Interviewer: The target is a cupin-superfamily mannose-6-phosphate isomerase from Chloroflexota, possibly just one domain of it: MSAYEESKIISKPWGQEQILVLGDRYVIKILTIFAGQGTSVQYHAYKDESVSLLSGEGTVLIYEDINVEPERIKLSHNNWVRLVPGRIHRMESNSGCQILEVSTPELDDVIRLVDPYSR

The starting design is a 67-residue minibinder: GVSLEEAREMLARLERNEDDNGGSFEELLELIAELAEGYDPDEDIEEFFSLVSEVVMLMIEVQRRQQ

A model of the two together, with the target as the first chain:
Amino acid sequence: MSAYEESKIISKPWGQEQILVLGDRYVIKILTIFAGQGTSVQYHAYKDESVSLLSGEGTVLIYEDINVEPERIKLSHNNWVRLVPGRIHRMESNSGCQILEVSTPELDDVIRLVDPYSR
Amino acid sequence: GVSLEEAREMLARLERNEDDNGGSFEELLELIAELAEGYDPDEDIEEFFSLVSEVVMLMIEVQRRQQ
């Protein structure tokens, strides 16, 4: 069975996700983070993903412990940050950005530890 | 699915044809889908990421030209 090739845009409170490829082994997305916004502080139980910068300015925050200051990694083009299962992270942008995400296909595998938009 | 070498060659061909306007977004989407379907994780992971990044950047450029 060929990979399903449908471009889907999913709105998020911080921006949007565009699914470019939904494959059997890999999913490819573009994340748009609006200026001054960021994702939740979250991890994945099974999803193994890597992210890189496409445009703008963005930072990945990696937490060993959510009560301790995270490591901050400034994203750059064609430099990939791997977010293995269990790695607590947040992505944010001051001026807006697009981020390329390549991952395994567990689409709903998100565990949010701090979600500024739910309460 | 396609190999990394095949995908690189296909991208080069599409880059030569980008001046045709309007048709290349769907072709680039098909290329990235074939690349993702055919990729073997025991192959050169760095080349895979480079190809994905290059294809996506060109897709963005093609969309921008539709303005």

Where do they meet?

Designer: The binder's second and third helices lie against a largely hydrophobic face of the target's strands, including Leu20, Val21, Ile28, Ile30, Leu54, Trp80, Leu100 and Val102. Target loops carrying Tyr26 and His77 border it. Every structure and every change in binding here is a prediction, not a measurement.

Interviewer: What does E30L do in the binder's second helix?

Designer: It is predicted to be neutral. Neither glutamate nor leucine makes steady contact with the target, so the added hydrophobic surface seems to have no partner. Binder Ile60 loses its contact with target Leu54 at no apparent cost. The starting design remains the parent sequence, the one each variant is built on and compared with.

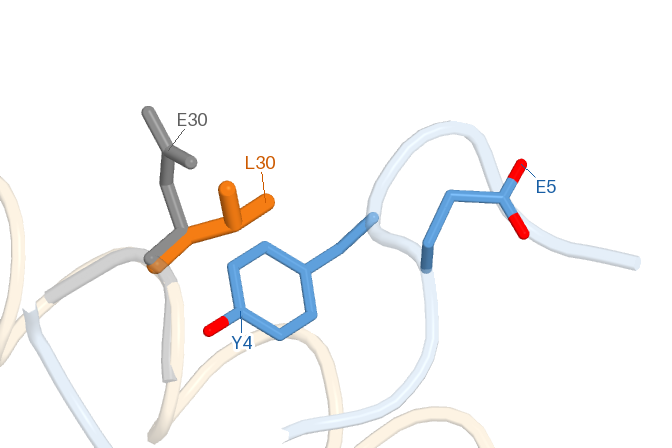
E30L near target Tyr4 and Glu5, with the old side chain in gray, the new one in orange and target residues in blue. Only one of the repeated predictions is pictured each time, with dashes for its possible hydrogen bonds; the discussion ignores those that don't recur across predictions.

Interviewer: And E30N+Y39L+F49I+M57F?

Designer: That variant comes out behind, with no reliable placement on the target. It alters three contacting binder residues: Tyr39 against target Tyr26, Phe49 against target Ser50, Trp80 and Val102, and Met57 against target Leu54 and His77. Any of them could contribute.

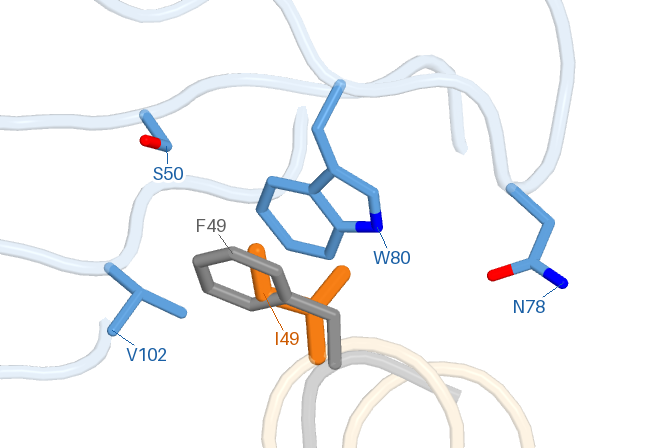
F49I beside target Ser50, Asn78, Trp80 and Val102, with the variant overlaid on the earlier pose.

Interviewer: What about I60P, in the third helix?

Designer: Predicted affinity is about the same. Proline gives up the isoleucine's contact with target Leu54, while binder Glu61 gains a hydrogen bond to target Gln18 and binder Arg65 meets target Gln98. Proline usually disrupts helices, but these gains may compensate. The parent sequence stays.

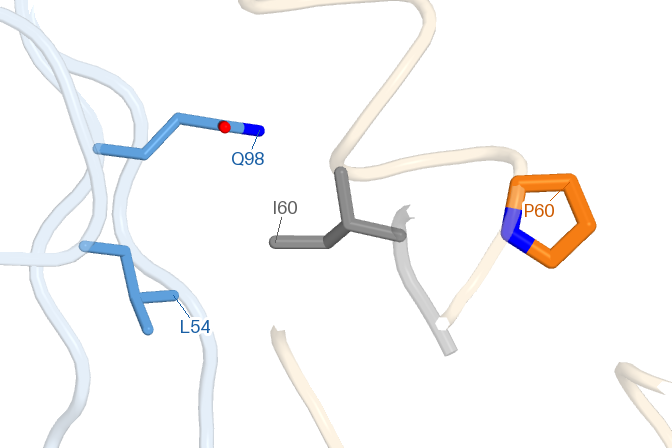
I60P with target Leu54 and Gln98.

Interviewer: How does E30Y+E37H+F48N+S50N fare?

Designer: It is a poorer predicted binder, and its position becomes uncertain. Binder Glu37, Phe48 and Ser50 only graze target Ser2, Val102 and Asn78, respectively, so lost contacts explain little. Two asparagines might weaken the third helix, since asparagine is a poor helix former.

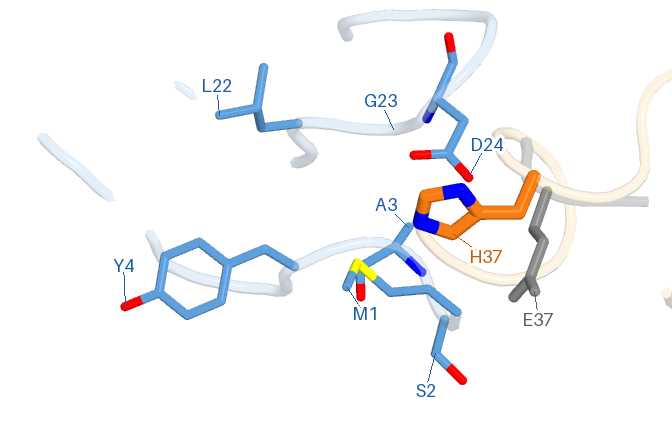
E37H near target Ser2, Ala3, Gly23 and Asp24, with the variant overlaid on the earlier pose.

Interviewer: Take E30W+I32A+V52I+M59K.

Designer: This is expected to reduce affinity, and no clear binding mode emerges. In the parent sequence, Ile32 and Val52 both rest on target Ile28, with Val52 also reaching target Leu100. Shrinking one and enlarging the other may spoil that fit, though the other substitutions could matter too.

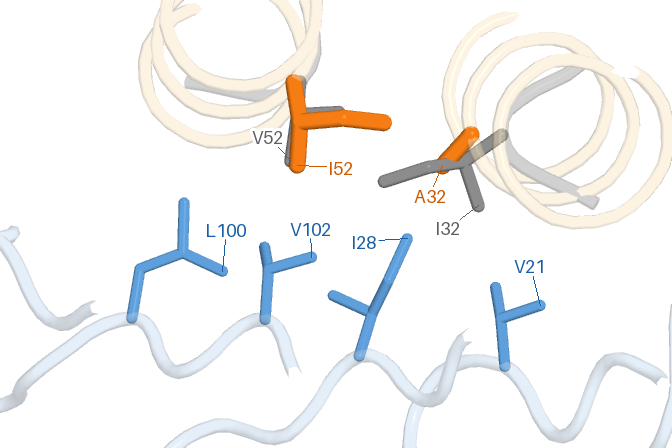
V52I and I32A with target Val21, Ile28, Leu100 and Val102.

Interviewer: And E30D+E37N+F48V+M57I?

Designer: It is predicted to be deleterious, again without a dependable pose. Binder Met57, which lies against target Leu54 and His77, becomes a stiffer, beta-branched residue. All four replacements also favor helices less than the originals, so the cause could be fit or fold.

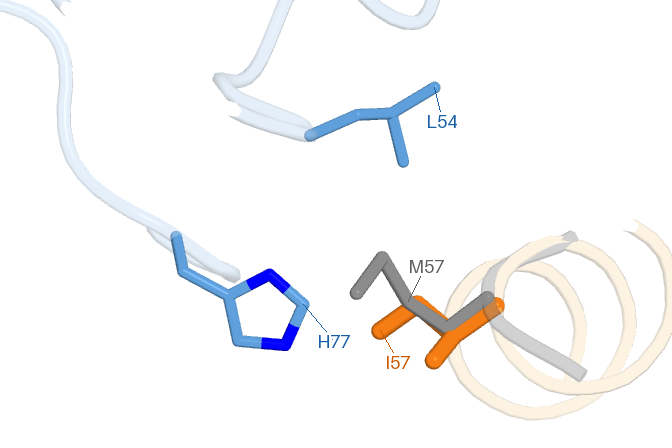
M57I beside target Leu54 and His77, with the variant overlaid on the earlier pose.

Interviewer: What happens with F49I alone?

Designer: Predicted affinity is lower. Binder Phe49 covers target Ser50, Trp80 and Val102, and with isoleucine the binder has no convincing placement. Hydrophobicity alone appears insufficient, perhaps because branching next to the backbone fits poorly here. This substitution could be enough to explain the earlier combination containing it.

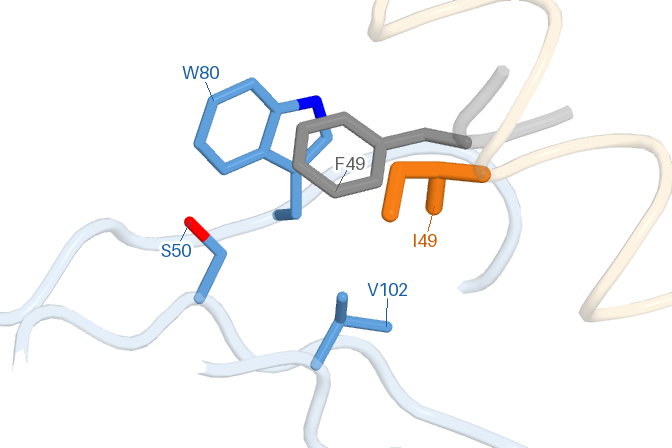
F49I with target Ser50, Trp80 and Val102.

Interviewer: What about Y39A, in the loop between those helices?

Designer: It comes out far ahead in the prediction. The tyrosine leans on target Tyr26, whereas alanine just brushes target Arg25. Binder Pro41 and Phe48 now meet Tyr26 instead, and binder Ala36 reaches target Val21, although binder Ile60 leaves target Leu54. The bulky ring may have been keeping its neighbors from settling onto the target. This becomes the parent sequence.

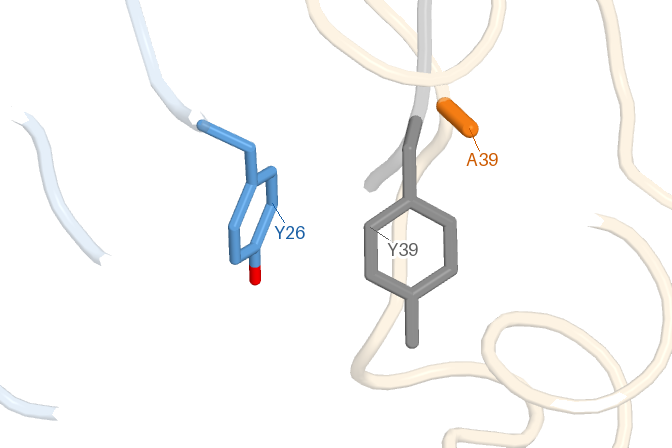
Y39A with target Tyr26.

Interviewer: From there, what does E37L do?

Designer: It is expected to reduce affinity sharply. Binder Glu37 sits near target Asp24, a like charge. Leucine removes that pairing and contacts target Ala3 and Gly23, while binder Ile60 regains target Leu54. Those changes look favorable, so the contacts don't explain the result.

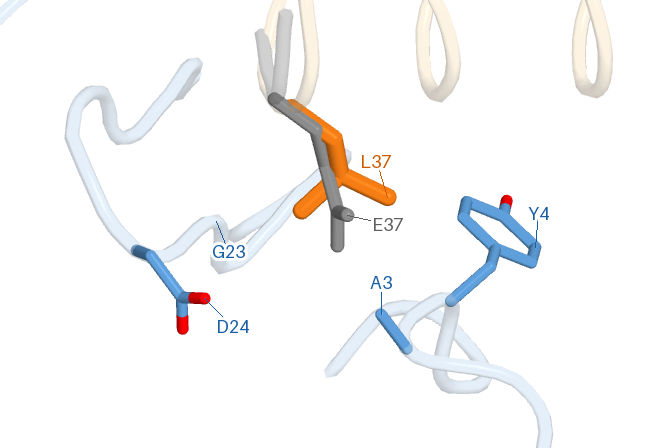
E37L with target Ala3, Tyr4, Gly23 and Asp24.

Interviewer: And I32Y+E37W+S50Y+I60R?

Designer: That is a much poorer predicted binder, with no trustworthy pose. Binder Ile32 fits against target Val21 and Ile28, and binder Ser50 now hydrogen-bonds to target Asn78. Large rings at those positions could crowd the interface, but no single substitution can be blamed.

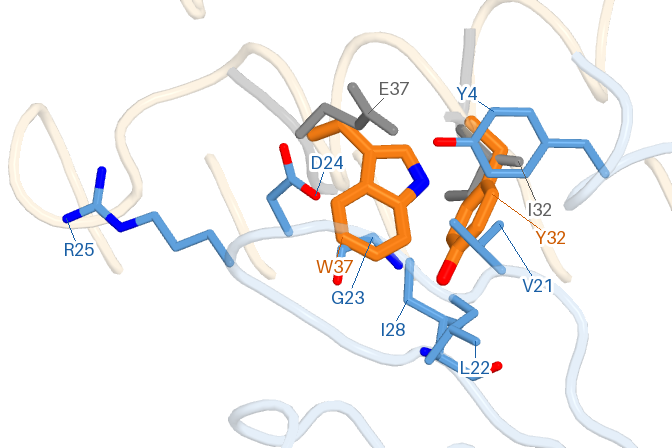
E37W and I32Y near target Val21, Gly23, Asp24 and Ile28, with the variant overlaid on the earlier pose.

Interviewer: What about S53Y, in the third helix?

Designer: It is predicted to be strongly beneficial. The serine contacts only target Asn78. Tyrosine spreads across target Ser52, Leu53, Leu54, His77, Asn78, Trp80 and Leu100, and hydrogen-bonds to His77 and the backbone of Leu53. Binder Ile60 also returns to target Leu54. The ring seems to fill space that serine leaves empty, while the hydroxyl finds polar partners. This is the new parent sequence.

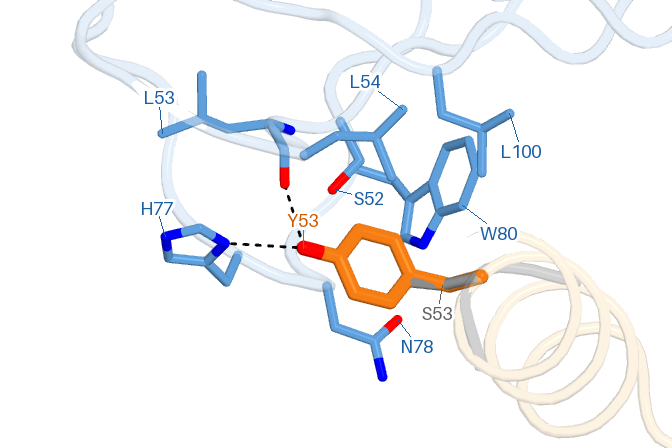
S53Y with target Ser52, Leu53, Leu54, His77, Asn78, Trp80 and Leu100.

Interviewer: Does the charge reversal E26R matter?

Designer: It comes out level in the prediction. Neither side chain at this second-helix position engages the target consistently, which probably explains the tolerance.

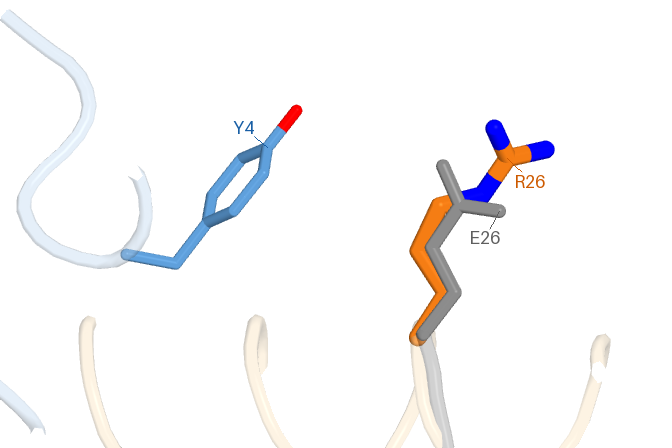
E26R near target Tyr4.

Interviewer: And I45M?

Designer: Predicted affinity hardly moves. Isoleucine and methionine both just skim target Tyr26 from the third helix, so extra flexibility seems to buy nothing.

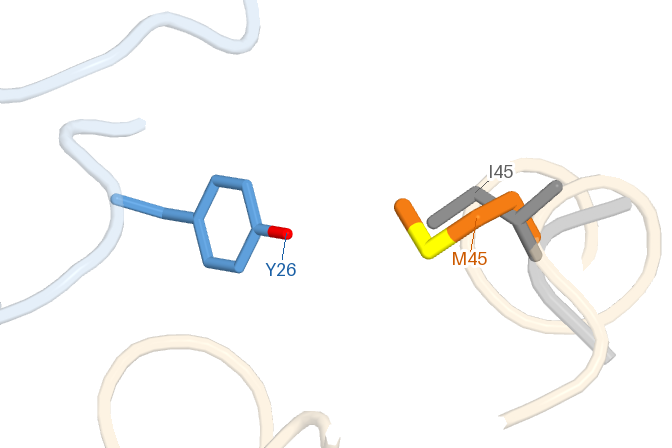
I45M with target Tyr26.

Interviewer: How about E37D?

Designer: It is predicted to be neutral. Aspartate hydrogen-bonds to the backbone of target Asp24 but remains close to its negative charge. Binder Ala36 gains a backbone hydrogen bond with target Arg25, and binder Met59 meets target Leu20, while binder Val56 loses target Ile30. The changes may cancel, and the parent sequence keeps glutamate.

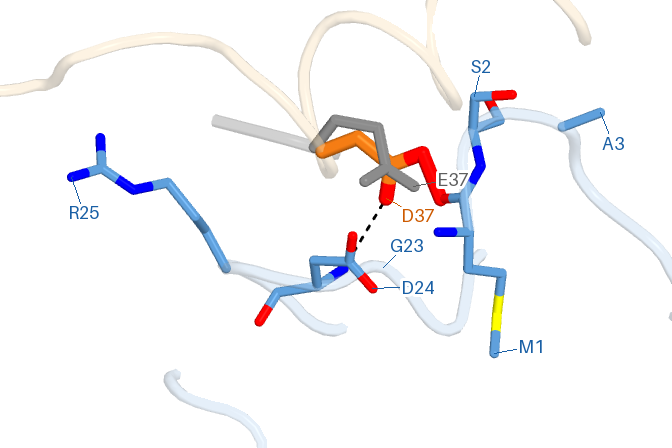
E37D with target Ser2, Ala3, Gly23, Asp24 and Arg25.

Interviewer: What of I32Y+E37D+V56L+M57R?

Designer: It falls far behind in the prediction, and the binder shifts. Binder Tyr32 only grazes target Leu20 and Val21, and binder Leu56 lacks the valine's contacts with target Ile30 and Leu54. Binder Phe49 slides from target Ser50 and Trp80 toward Tyr26 and Ile28, and binder Ser50 loses its hydrogen bond to target Asn78. Binder Arg57 gains one to target His77, apparently too little compensation. The larger side chains may be displacing the helices.

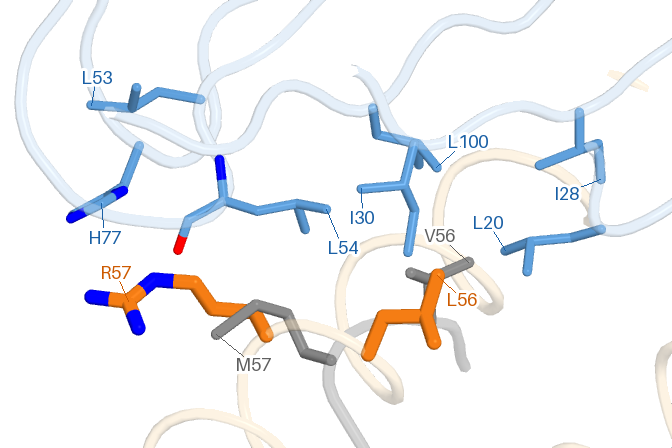
V56L and M57R with target Leu20, Ile30, Leu54, His77 and Leu100.

Interviewer: And F25W+E37D+F49L+V52K?

Designer: Predicted affinity is much lower, and the placement is unresolved. Binder Val52 sits beside target Ile28, Leu100 and Val102, where lysine would bring a charge into hydrophobic surroundings. That is a plausible cause, though enlarging binder Phe25, which rests on target Tyr4, could also hurt.

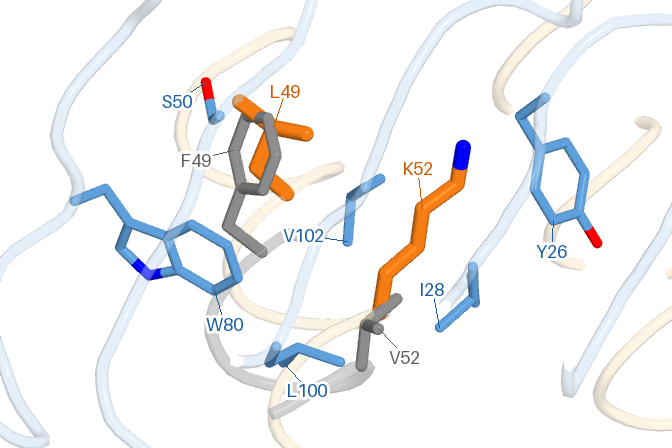
F49L and V52K with target Ile28, Ser50, Trp80, Leu100 and Val102.

Interviewer: What does F49L do by itself?

Designer: It is expected to leave affinity about unchanged. Leucine keeps the contacts with target Ser50, Trp80 and Val102, although binder Val56 loses target Ile30. An aromatic ring therefore seems optional. Leucine branches farther from the backbone than isoleucine, which may explain their different outcomes, but the parent sequences also differ. Phenylalanine stays.

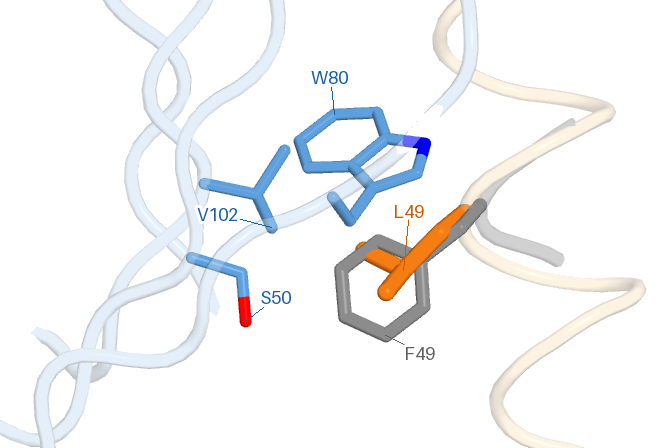
F49L with target Ser50, Trp80 and Val102.

Interviewer: And N17S+S24L+I32L+D40Q?

Designer: That is expected to enhance affinity. Binder Leu32 keeps the isoleucine's contacts with target Val21 and Ile28 and adds Leu20. Binder positions 17 and 24 make no lasting target contact before or after, and Gln40 drops the aspartate's faint contact with target Arg25. Broader packing at position 32 is a reasonable guess, but the substitutions share the credit. All four are carried forward.

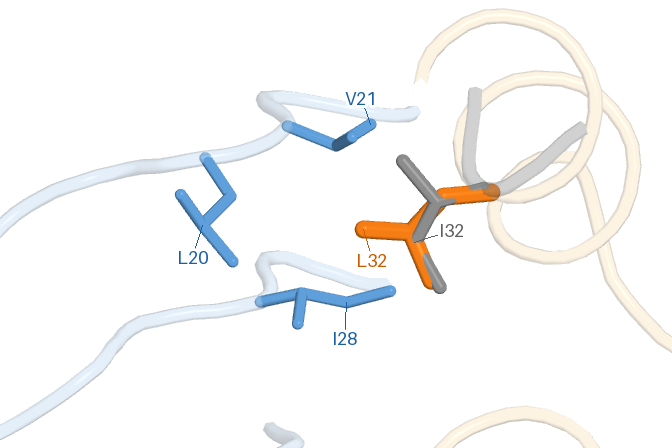
I32L with target Leu20, Val21 and Ile28.

Interviewer: Which design is best overall?

Designer: That one, carrying N17S+S24L+I32L+Y39A+D40Q+S53Y. It is a far better predicted binder than the start, with a confidently modelled interface.

Its sequence is: GVSLEEAREMLARLERSEDDNGGLFEELLELLAELAEGAQPDEDIEEFFSLVYEVVMLMIEVQRRQQ

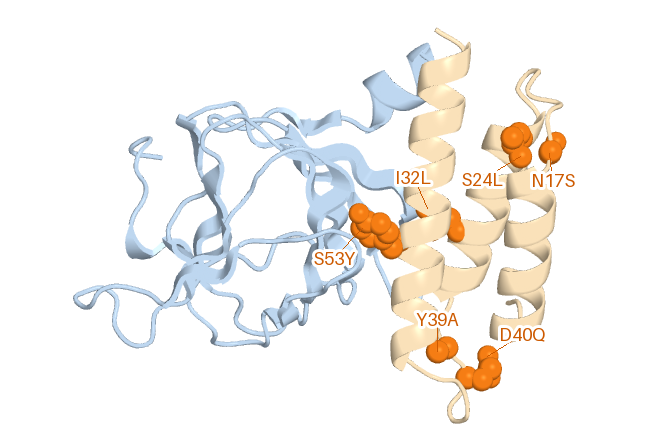
The final complex, with the target in pale blue, the binder in pale orange and side chains that differ from the start as orange spheres.

Interviewer: So what does this target want from a binder?

Designer: The predictions favor tyrosine at binder position 53, packing between target Leu54 and Trp80 and hydrogen-bonding to His77 and the Leu53 backbone. They also favor alanine over tyrosine at 39, which seems to let the binder settle against the target's Arg25 and Tyr26.

Around these, the best model uses compact hydrophobic residues: Leu32, Ala33 and Ala36 on target Val21, Val52 on target Ile28, and Val56 among target Leu20, Ile30, Leu54 and Leu100. Phenylalanine or leucine suits position 49 against target Trp80, and binder Ser50 hydrogen-bonds to target Asn78.

The predictions argue against isoleucine at 49 and leucine at 37, where either acidic residue is tolerated. Tyrosine at 32, lysine at 52 and leucine at 56 are suspect, though only on evidence from combinations. Single substitutions at the peripheral positions 26, 30 and 45 offer no predicted gain.